# Nanobody edits against a Rhodopseudomonas ABM domain-containing protein

Target, an ABM domain-containing protein from Rhodopseudomonas: METDQARAIHLKLRCRGPDGQDLIDYLREAAPFYQELPGVTIRLLRNVERPGEFVEIVEYATREAFDADQIRIAEDQQMLKLLGRWRALLTDPPVVEHYEDISTSIG

Starting nanobody, numbered sequentially rather than by an antibody scheme: QVQLVESGGGLVQAGGSLRLSCAASGFTLSTAIVYWYRQAPGKEREWVAAITKSGSKTEYADSVKGRFTISRDNAKNTVYLQMNSLKPEDTAVYYCYVDNGDDYWGQGTQVTVSA

Computed backbone of the complex, before any changes:
């Protein structure tokens, strides 16, 4: 029986406009919807040296949450609208990296 | 070589219609979510419409809802944007964008709506 390992997706973003305020405003609206799916948490980190650059972190408590969100991303009508708007805020394609959380390996 | 080519733009009077096409070569559109964006002079690019991989669901920006229709013809590897009841504020360069793991943008097609 495999443990149900938590996952995270890091999206490294370069945003239009000074300081990326449009992304912050977007996530204020969108993150509650994203987090309605059980096990999904959104975090946002801003680069202190380049304020228009961010890491959006989507944390999944379980593999099942990740799989469910992949279906939602592909098929949900509200998600389609939100992601269309989200992409317009970026100057470049996001850099996407996938992680598993192995913090228990260090105590 | 992946390429997206938009066509169908032009000059039209307010109230008129245009149909834009986005044809893909070098990959199959049926595996991708397809978006239309537009950018008017001096303005930020904005999202216009999107269609799921299956084509079963579509969404639109509030400013175009009820007037624009996105559709796909997977046999022709093409996505369309039917634009009806055009207004001067719809004047922009229109781009199709494909999310297929990579960033694929077309060159854009100009739509100009005269009063």

All structures and binding effects described here are predicted by computation, not measured.

## 1. Y35N

The Y35N candidate is predicted to bind far more weakly than the starting design. Binder Tyr35, in CDR1, lies against Gly84 in a target helix, and with asparagine no reliable complex emerges. Glycine leaves an open patch on a helix, which an aromatic ring probably covers better than a small polar amide.

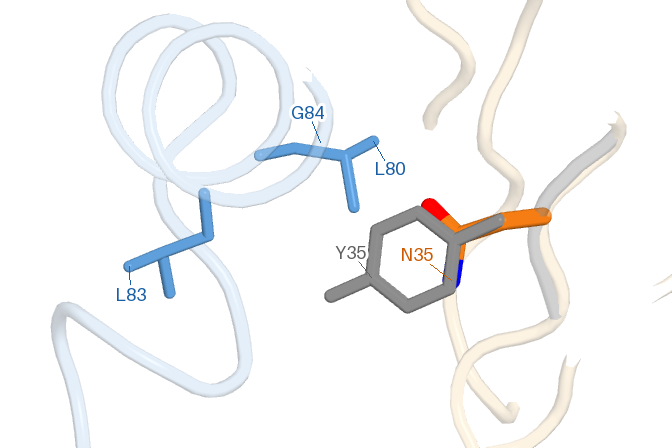
Y35N laid onto the earlier pose near target Leu80, Leu83 and Gly84, with the old side chain gray, the new one orange and target residues blue. Dashes in these pictures mark polar contacts in a single prediction; the text goes by what most predictions agree on, which may be fewer bonds.

## 2. T58I

T58I, in CDR2, is predicted to impair binding severely. Binder Thr58 hydrogen-bonds to target Gln77 through its backbone, whereas the isoleucine version cannot be placed with confidence. Isoleucine could in principle make the same backbone bond, so the contacts do not explain the loss.

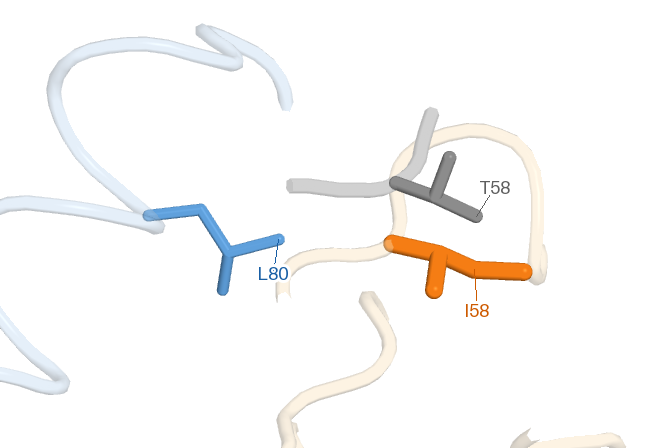
T58I beside target Leu80.

## 3. D99K

With D99K, the candidate is far inferior by the score. Binder Asp99, in CDR3, forms a salt bridge with target Arg87. Lysine reverses the charge, and the binding pose becomes uncertain, plausibly because attraction to the arginine turns into repulsion.

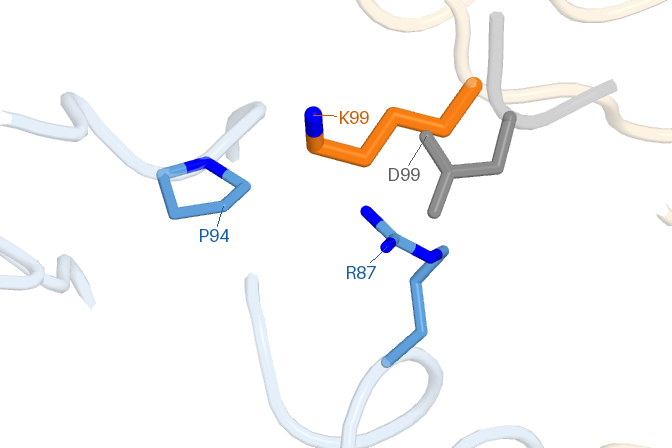
D99K laid onto the earlier pose, with target Arg87 and Pro94.

## 4. Y35I

Y35I is predicted to bind much more weakly than the start. The binder loses its ring against target Gly84, and again no dependable pose results. Hydrophobicity alone seems insufficient here: branched isoleucine lacks the reach and flat face of tyrosine.

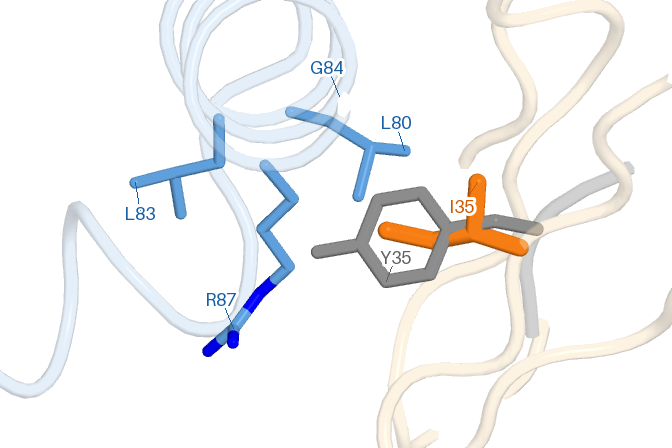
Y35I among target Leu80, Leu83, Gly84 and Arg87.

## 5. K57R

A large drop in predicted binding follows K57R. In CDR2, binder Lys57 hydrogen-bonds to the backbone of target Glu75 and rests against Glu75 and Gln77. Arginine keeps the charge but gives no convincing complex. Its broader tip may fit poorly, though this cannot be checked without a pose. The start remains the best design so far.

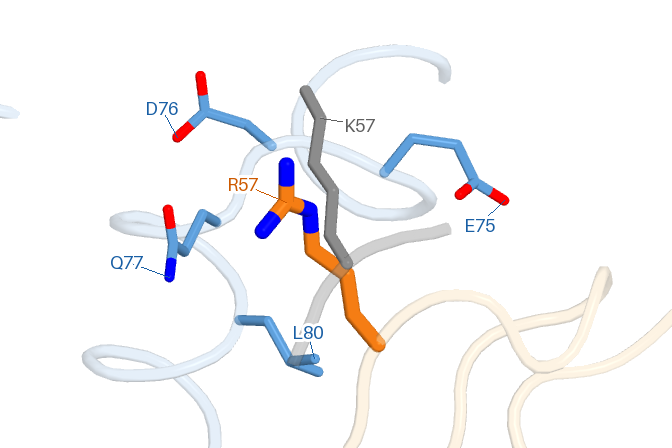
K57R near target Glu75, Asp76, Gln77 and Leu80.

## 6. E59A

The E59A candidate is predicted to bind more tightly. Glu59, in the binder's CDR2, lies against target Gln77 and Lys81, without a salt bridge to the lysine. Alanine keeps the Lys81 contact and trades Gln77 for Leu80. A small nonpolar group probably suits that leucine and avoids the cost of partly burying a carboxylate. E59A is carried forward.

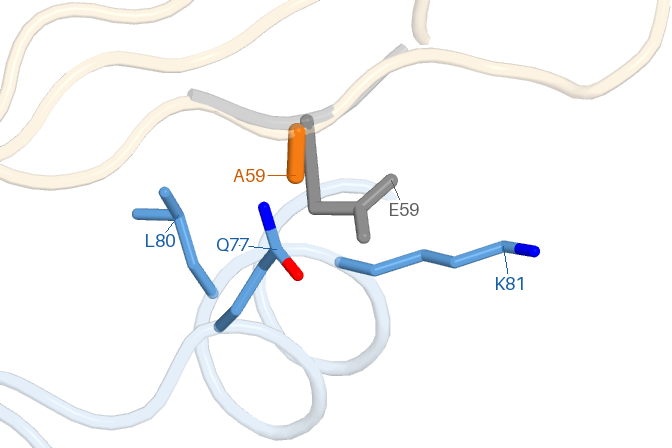
E59A with target Gln77, Leu80 and Lys81.

## 7. D103E

D103E leaves predicted binding about level with the best design so far. Binder Asp103, in CDR3, touches target Pro93, while the longer glutamate instead forms a salt bridge with Arg87. The exchange brings no evident net benefit, and aspartate stays.

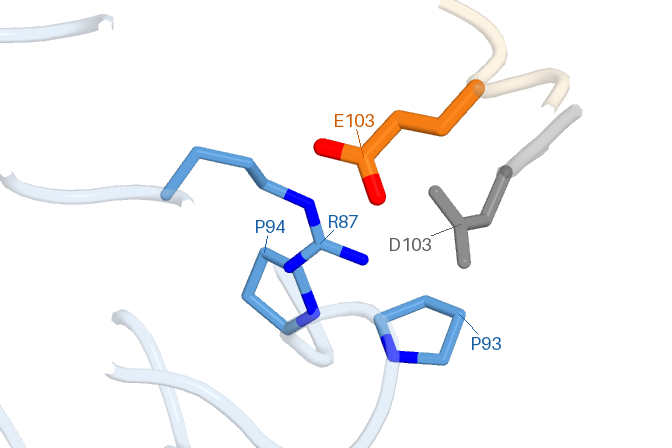
D103E near target Arg87, Pro93 and Pro94.

## 8. K57L

K57L is predicted to impair binding sharply. In the E59A design, binder Lys57 only grazes target Glu75 and Leu80, yet leucine leaves the complex without a trustworthy pose. Such light contacts do not account for the size of the loss. Since arginine also fares badly, neither charge nor a hydrocarbon chain alone appears to replace lysine.

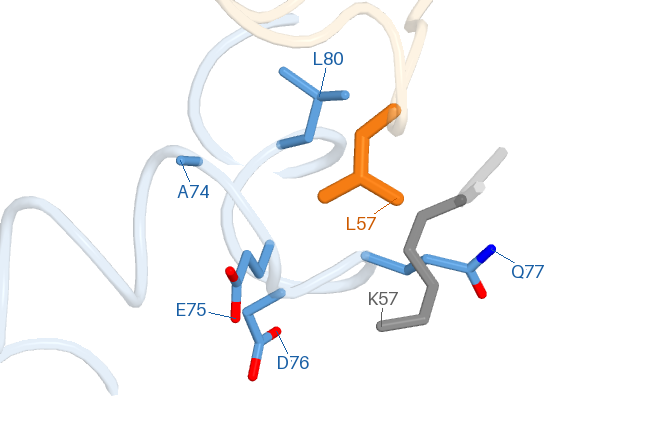
K57L alongside target Ala74, Glu75, Asp76, Gln77 and Leu80.

## 9. Y35F

By the score, Y35F is superior to the best design so far. Where binder Tyr35 contacts target Gly84, phenylalanine contacts both Gly84 and Leu83. Removing the hydroxyl while keeping the ring likely makes a better match to this nonpolar stretch of helix. The design now carries Y35F/E59A.

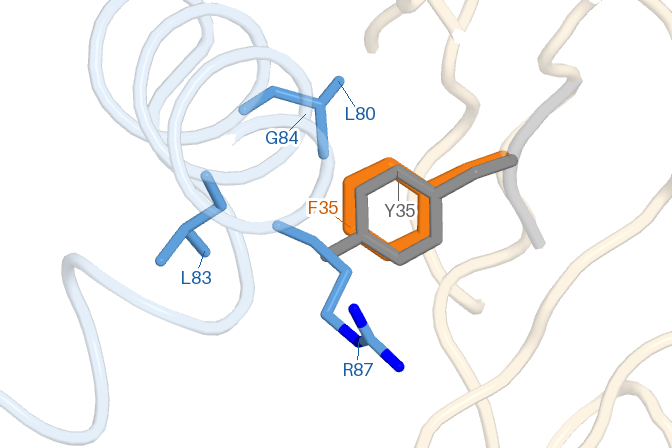
Y35F with target Leu80, Leu83, Gly84 and Arg87.

## 10. Y97D

The Y97D candidate is predicted to bind more weakly. Binder Tyr97, in CDR3, leans on target Arg87, and aspartate replaces that packing with a salt bridge. Binder Phe35 and the Val98 backbone also gain contacts with Arg87, and binder Arg45 bonds to the backbone of target Leu90. However, binder Tyr37 loses its packing on Gly84, and Trp105 its packing on Arg87. The new interactions apparently do not make up for the lost aromatic ones, so tyrosine stays.

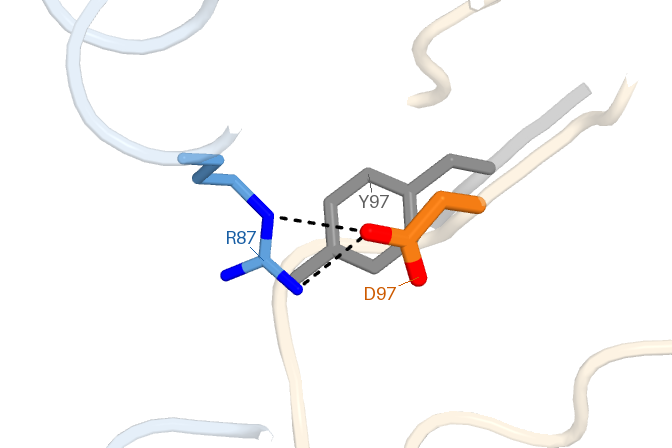
Y97D beside target Arg87.

## 11. S54G

S54G makes no appreciable difference to predicted binding. Neither serine nor glycine at this CDR2 position keeps a persistent contact with the target, which fits the neutral result. The edit is not kept.

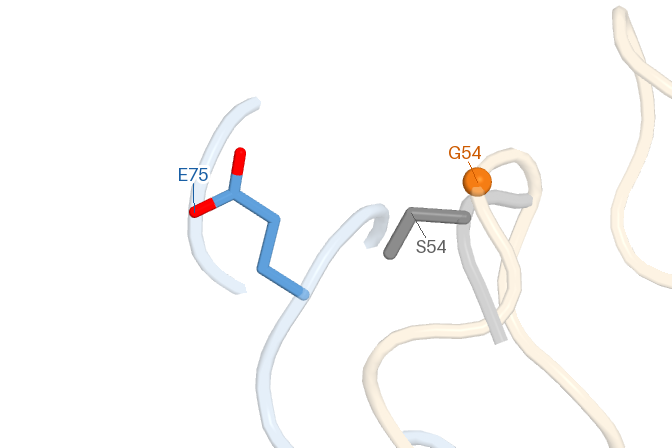
S54G with target Glu75.

## 12. I33N

I33N is predicted to improve binding. Binder Ile33, in CDR1, sits against target Leu80. Asparagine retains that contact and adds a hydrogen bond to the backbone of target Ile73, while binder Phe35 now reaches Leu80 too. The amide seems to supply a polar anchor without sacrificing packing. I33N/Y35F/E59A becomes the best design so far.

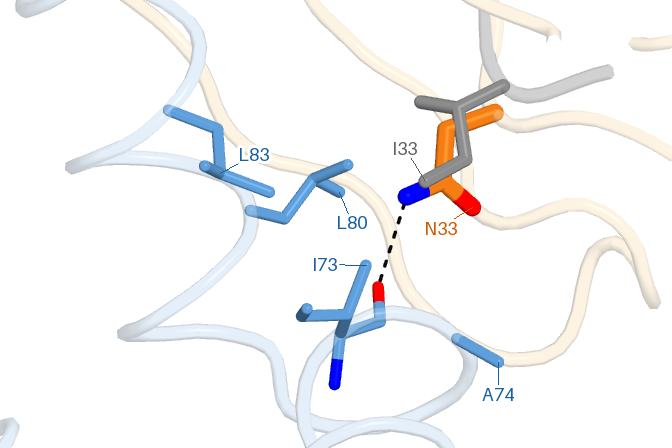
I33N among target Ile73, Ala74, Leu80 and Leu83.

## 13. K53E

With K53E, predicted binding is essentially unchanged. Lysine and glutamate at this CDR2 position both just brush target Ala74. Charge probably matters little at such a peripheral site, next to an uncharged residue, and lysine is retained.

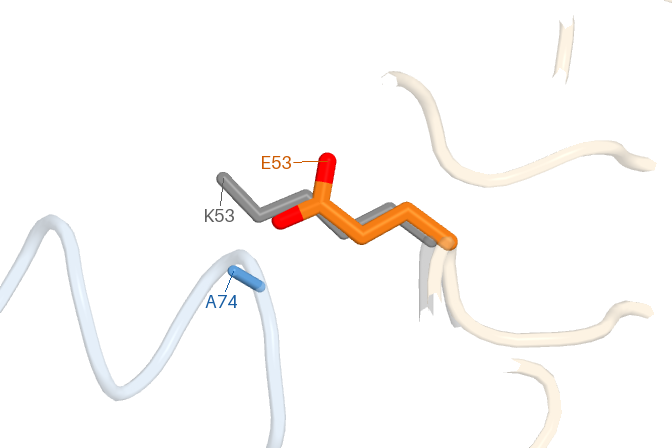
K53E near target Ala74.

## 14. Y97L

The Y97L candidate is inferior by the score. Leucine still touches target Arg87, and binder Asp99 and Asp103 gain packing on that arginine, with Asp99 also forming a salt bridge. As with Y97D, though, binder Trp105 loses its contact with Arg87. Both results suggest that a ring at position 97 helps hold the arginine against the binder's aromatic surface.

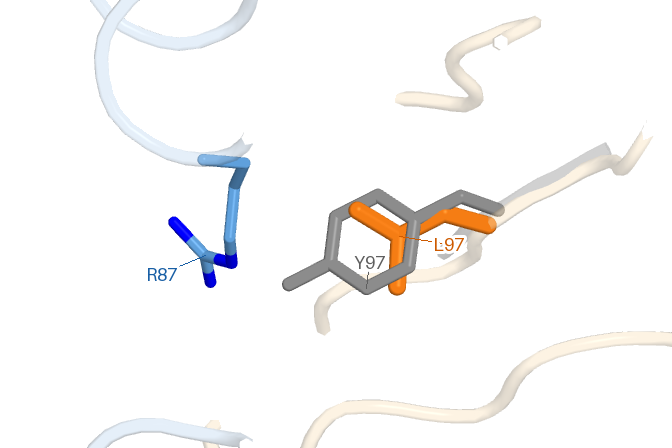
Y97L beside target Arg87.

## 15. N33D

N33D is predicted to impair binding. Aspartate still meets target Leu80, but the hydrogen bond to the Ile73 backbone disappears, as does the packing of binder Thr52 on target Glu75. Asparagine can donate a hydrogen bond to a backbone carbonyl, whereas the similarly shaped aspartate normally cannot. That likely explains the difference, and Asn33 stays.

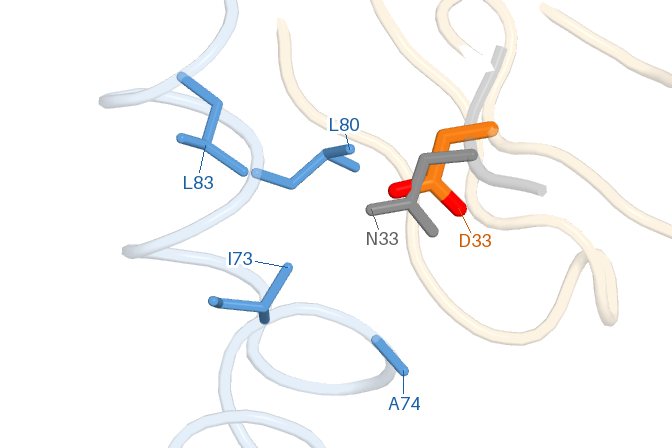
N33D among target Ile73, Ala74, Leu80 and Leu83.

## 16. F35A

The prediction for F35A is much weaker binding than for the best design so far. Binder Phe35 spans target Leu80, Leu83 and Gly84, and the alanine candidate has no well-defined pose. A methyl group presumably leaves most of this patch uncovered.

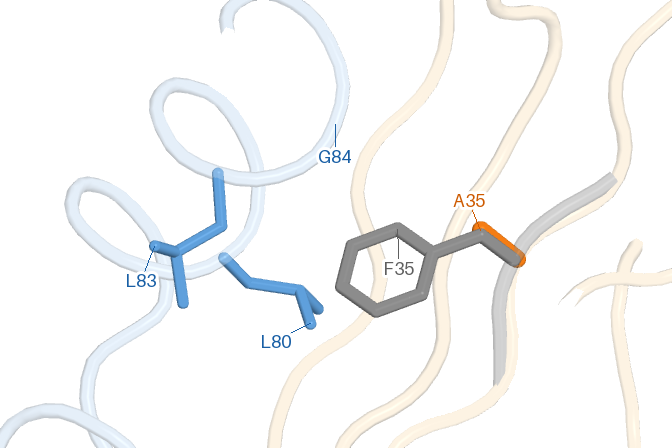
F35A laid onto the earlier pose, with target Leu80, Leu83 and Gly84.

## 17. F35G

F35G is also predicted to bind more weakly. Glycine gives up the ring's contacts with target Leu80, Leu83 and Gly84 and forms no lasting ones of its own. The loss is milder than with alanine, asparagine or isoleucine, an order the contacts do not explain. Every nonaromatic residue tried here nevertheless falls short, and phenylalanine stays.

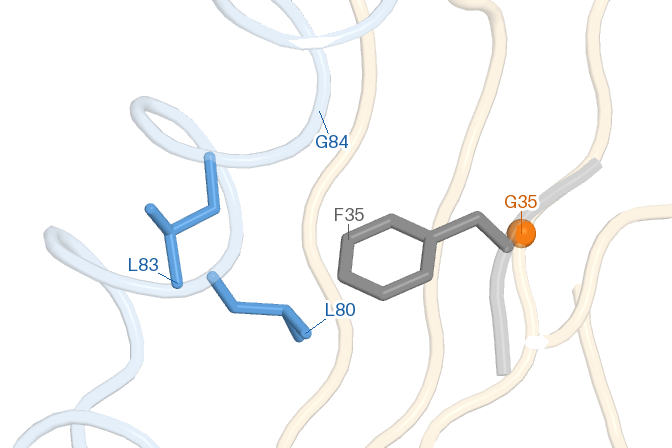
F35G with target Leu80, Leu83 and Gly84.

## 18. Y97W

Y97W is about even by the score with the best design so far. Tryptophan lies against target Arg87 just as the binder's tyrosine does. Either ring can offer a flat face to the arginine, which may be why this edit is tolerated when aspartate and leucine are not. Tyr97 is kept.

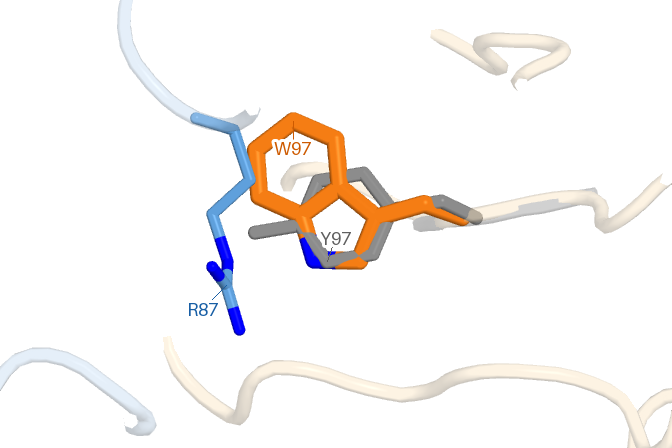
Y97W beside target Arg87.

## The resulting design

The best design overall is I33N/Y35F/E59A, which has a confidently modelled interface and is predicted to bind far more tightly than the start.

Final sequence: QVQLVESGGGLVQAGGSLRLSCAASGFTLSTANVFWYRQAPGKEREWVAAITKSGSKTAYADSVKGRFTISRDNAKNTVYLQMNSLKPEDTAVYYCYVDNGDDYWGQGTQVTVSA

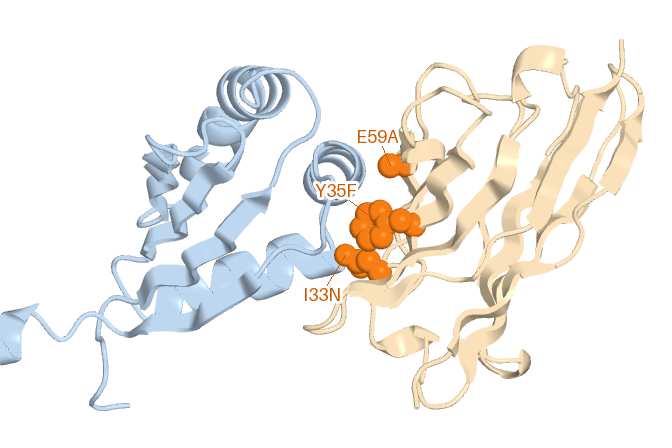
The whole final complex, with the target pale blue, the binder pale orange and the side chains that differ from the start as orange spheres.

## What the predictions favor

The center of the site is the helical patch formed by target Leu80, Leu83 and Gly84. The predictions favor an aromatic ring over it at binder position 35, with phenylalanine ahead of tyrosine, and a small nonpolar alanine at 59 beside Leu80 and Lys81. At position 33 they favor asparagine, which touches Leu80 and bonds to the target's Ile73 backbone.

Target Arg87 appears to want an aromatic partner at binder position 97, either tyrosine or tryptophan, with binder Trp105 alongside and an acid nearby. In the final model, binder Asp103 supplies the salt bridge, rather than Asp99.

The framework contributes as well, though these positions go unedited. Binder Tyr37 and Trp47 cover the target helix between Lys81 and Ala88, and binder Glu44 pairs with target Arg16. In CDR2, Lys57 and Thr58 meet target Gln77 and are best left alone, while positions 53 and 54 tolerate the edits tried.

The predictions argue against nonaromatic residues at binder positions 35 and 97, aspartate at 33, lysine at 99, and giving up aromatic packing on target Arg87 to gain a salt bridge.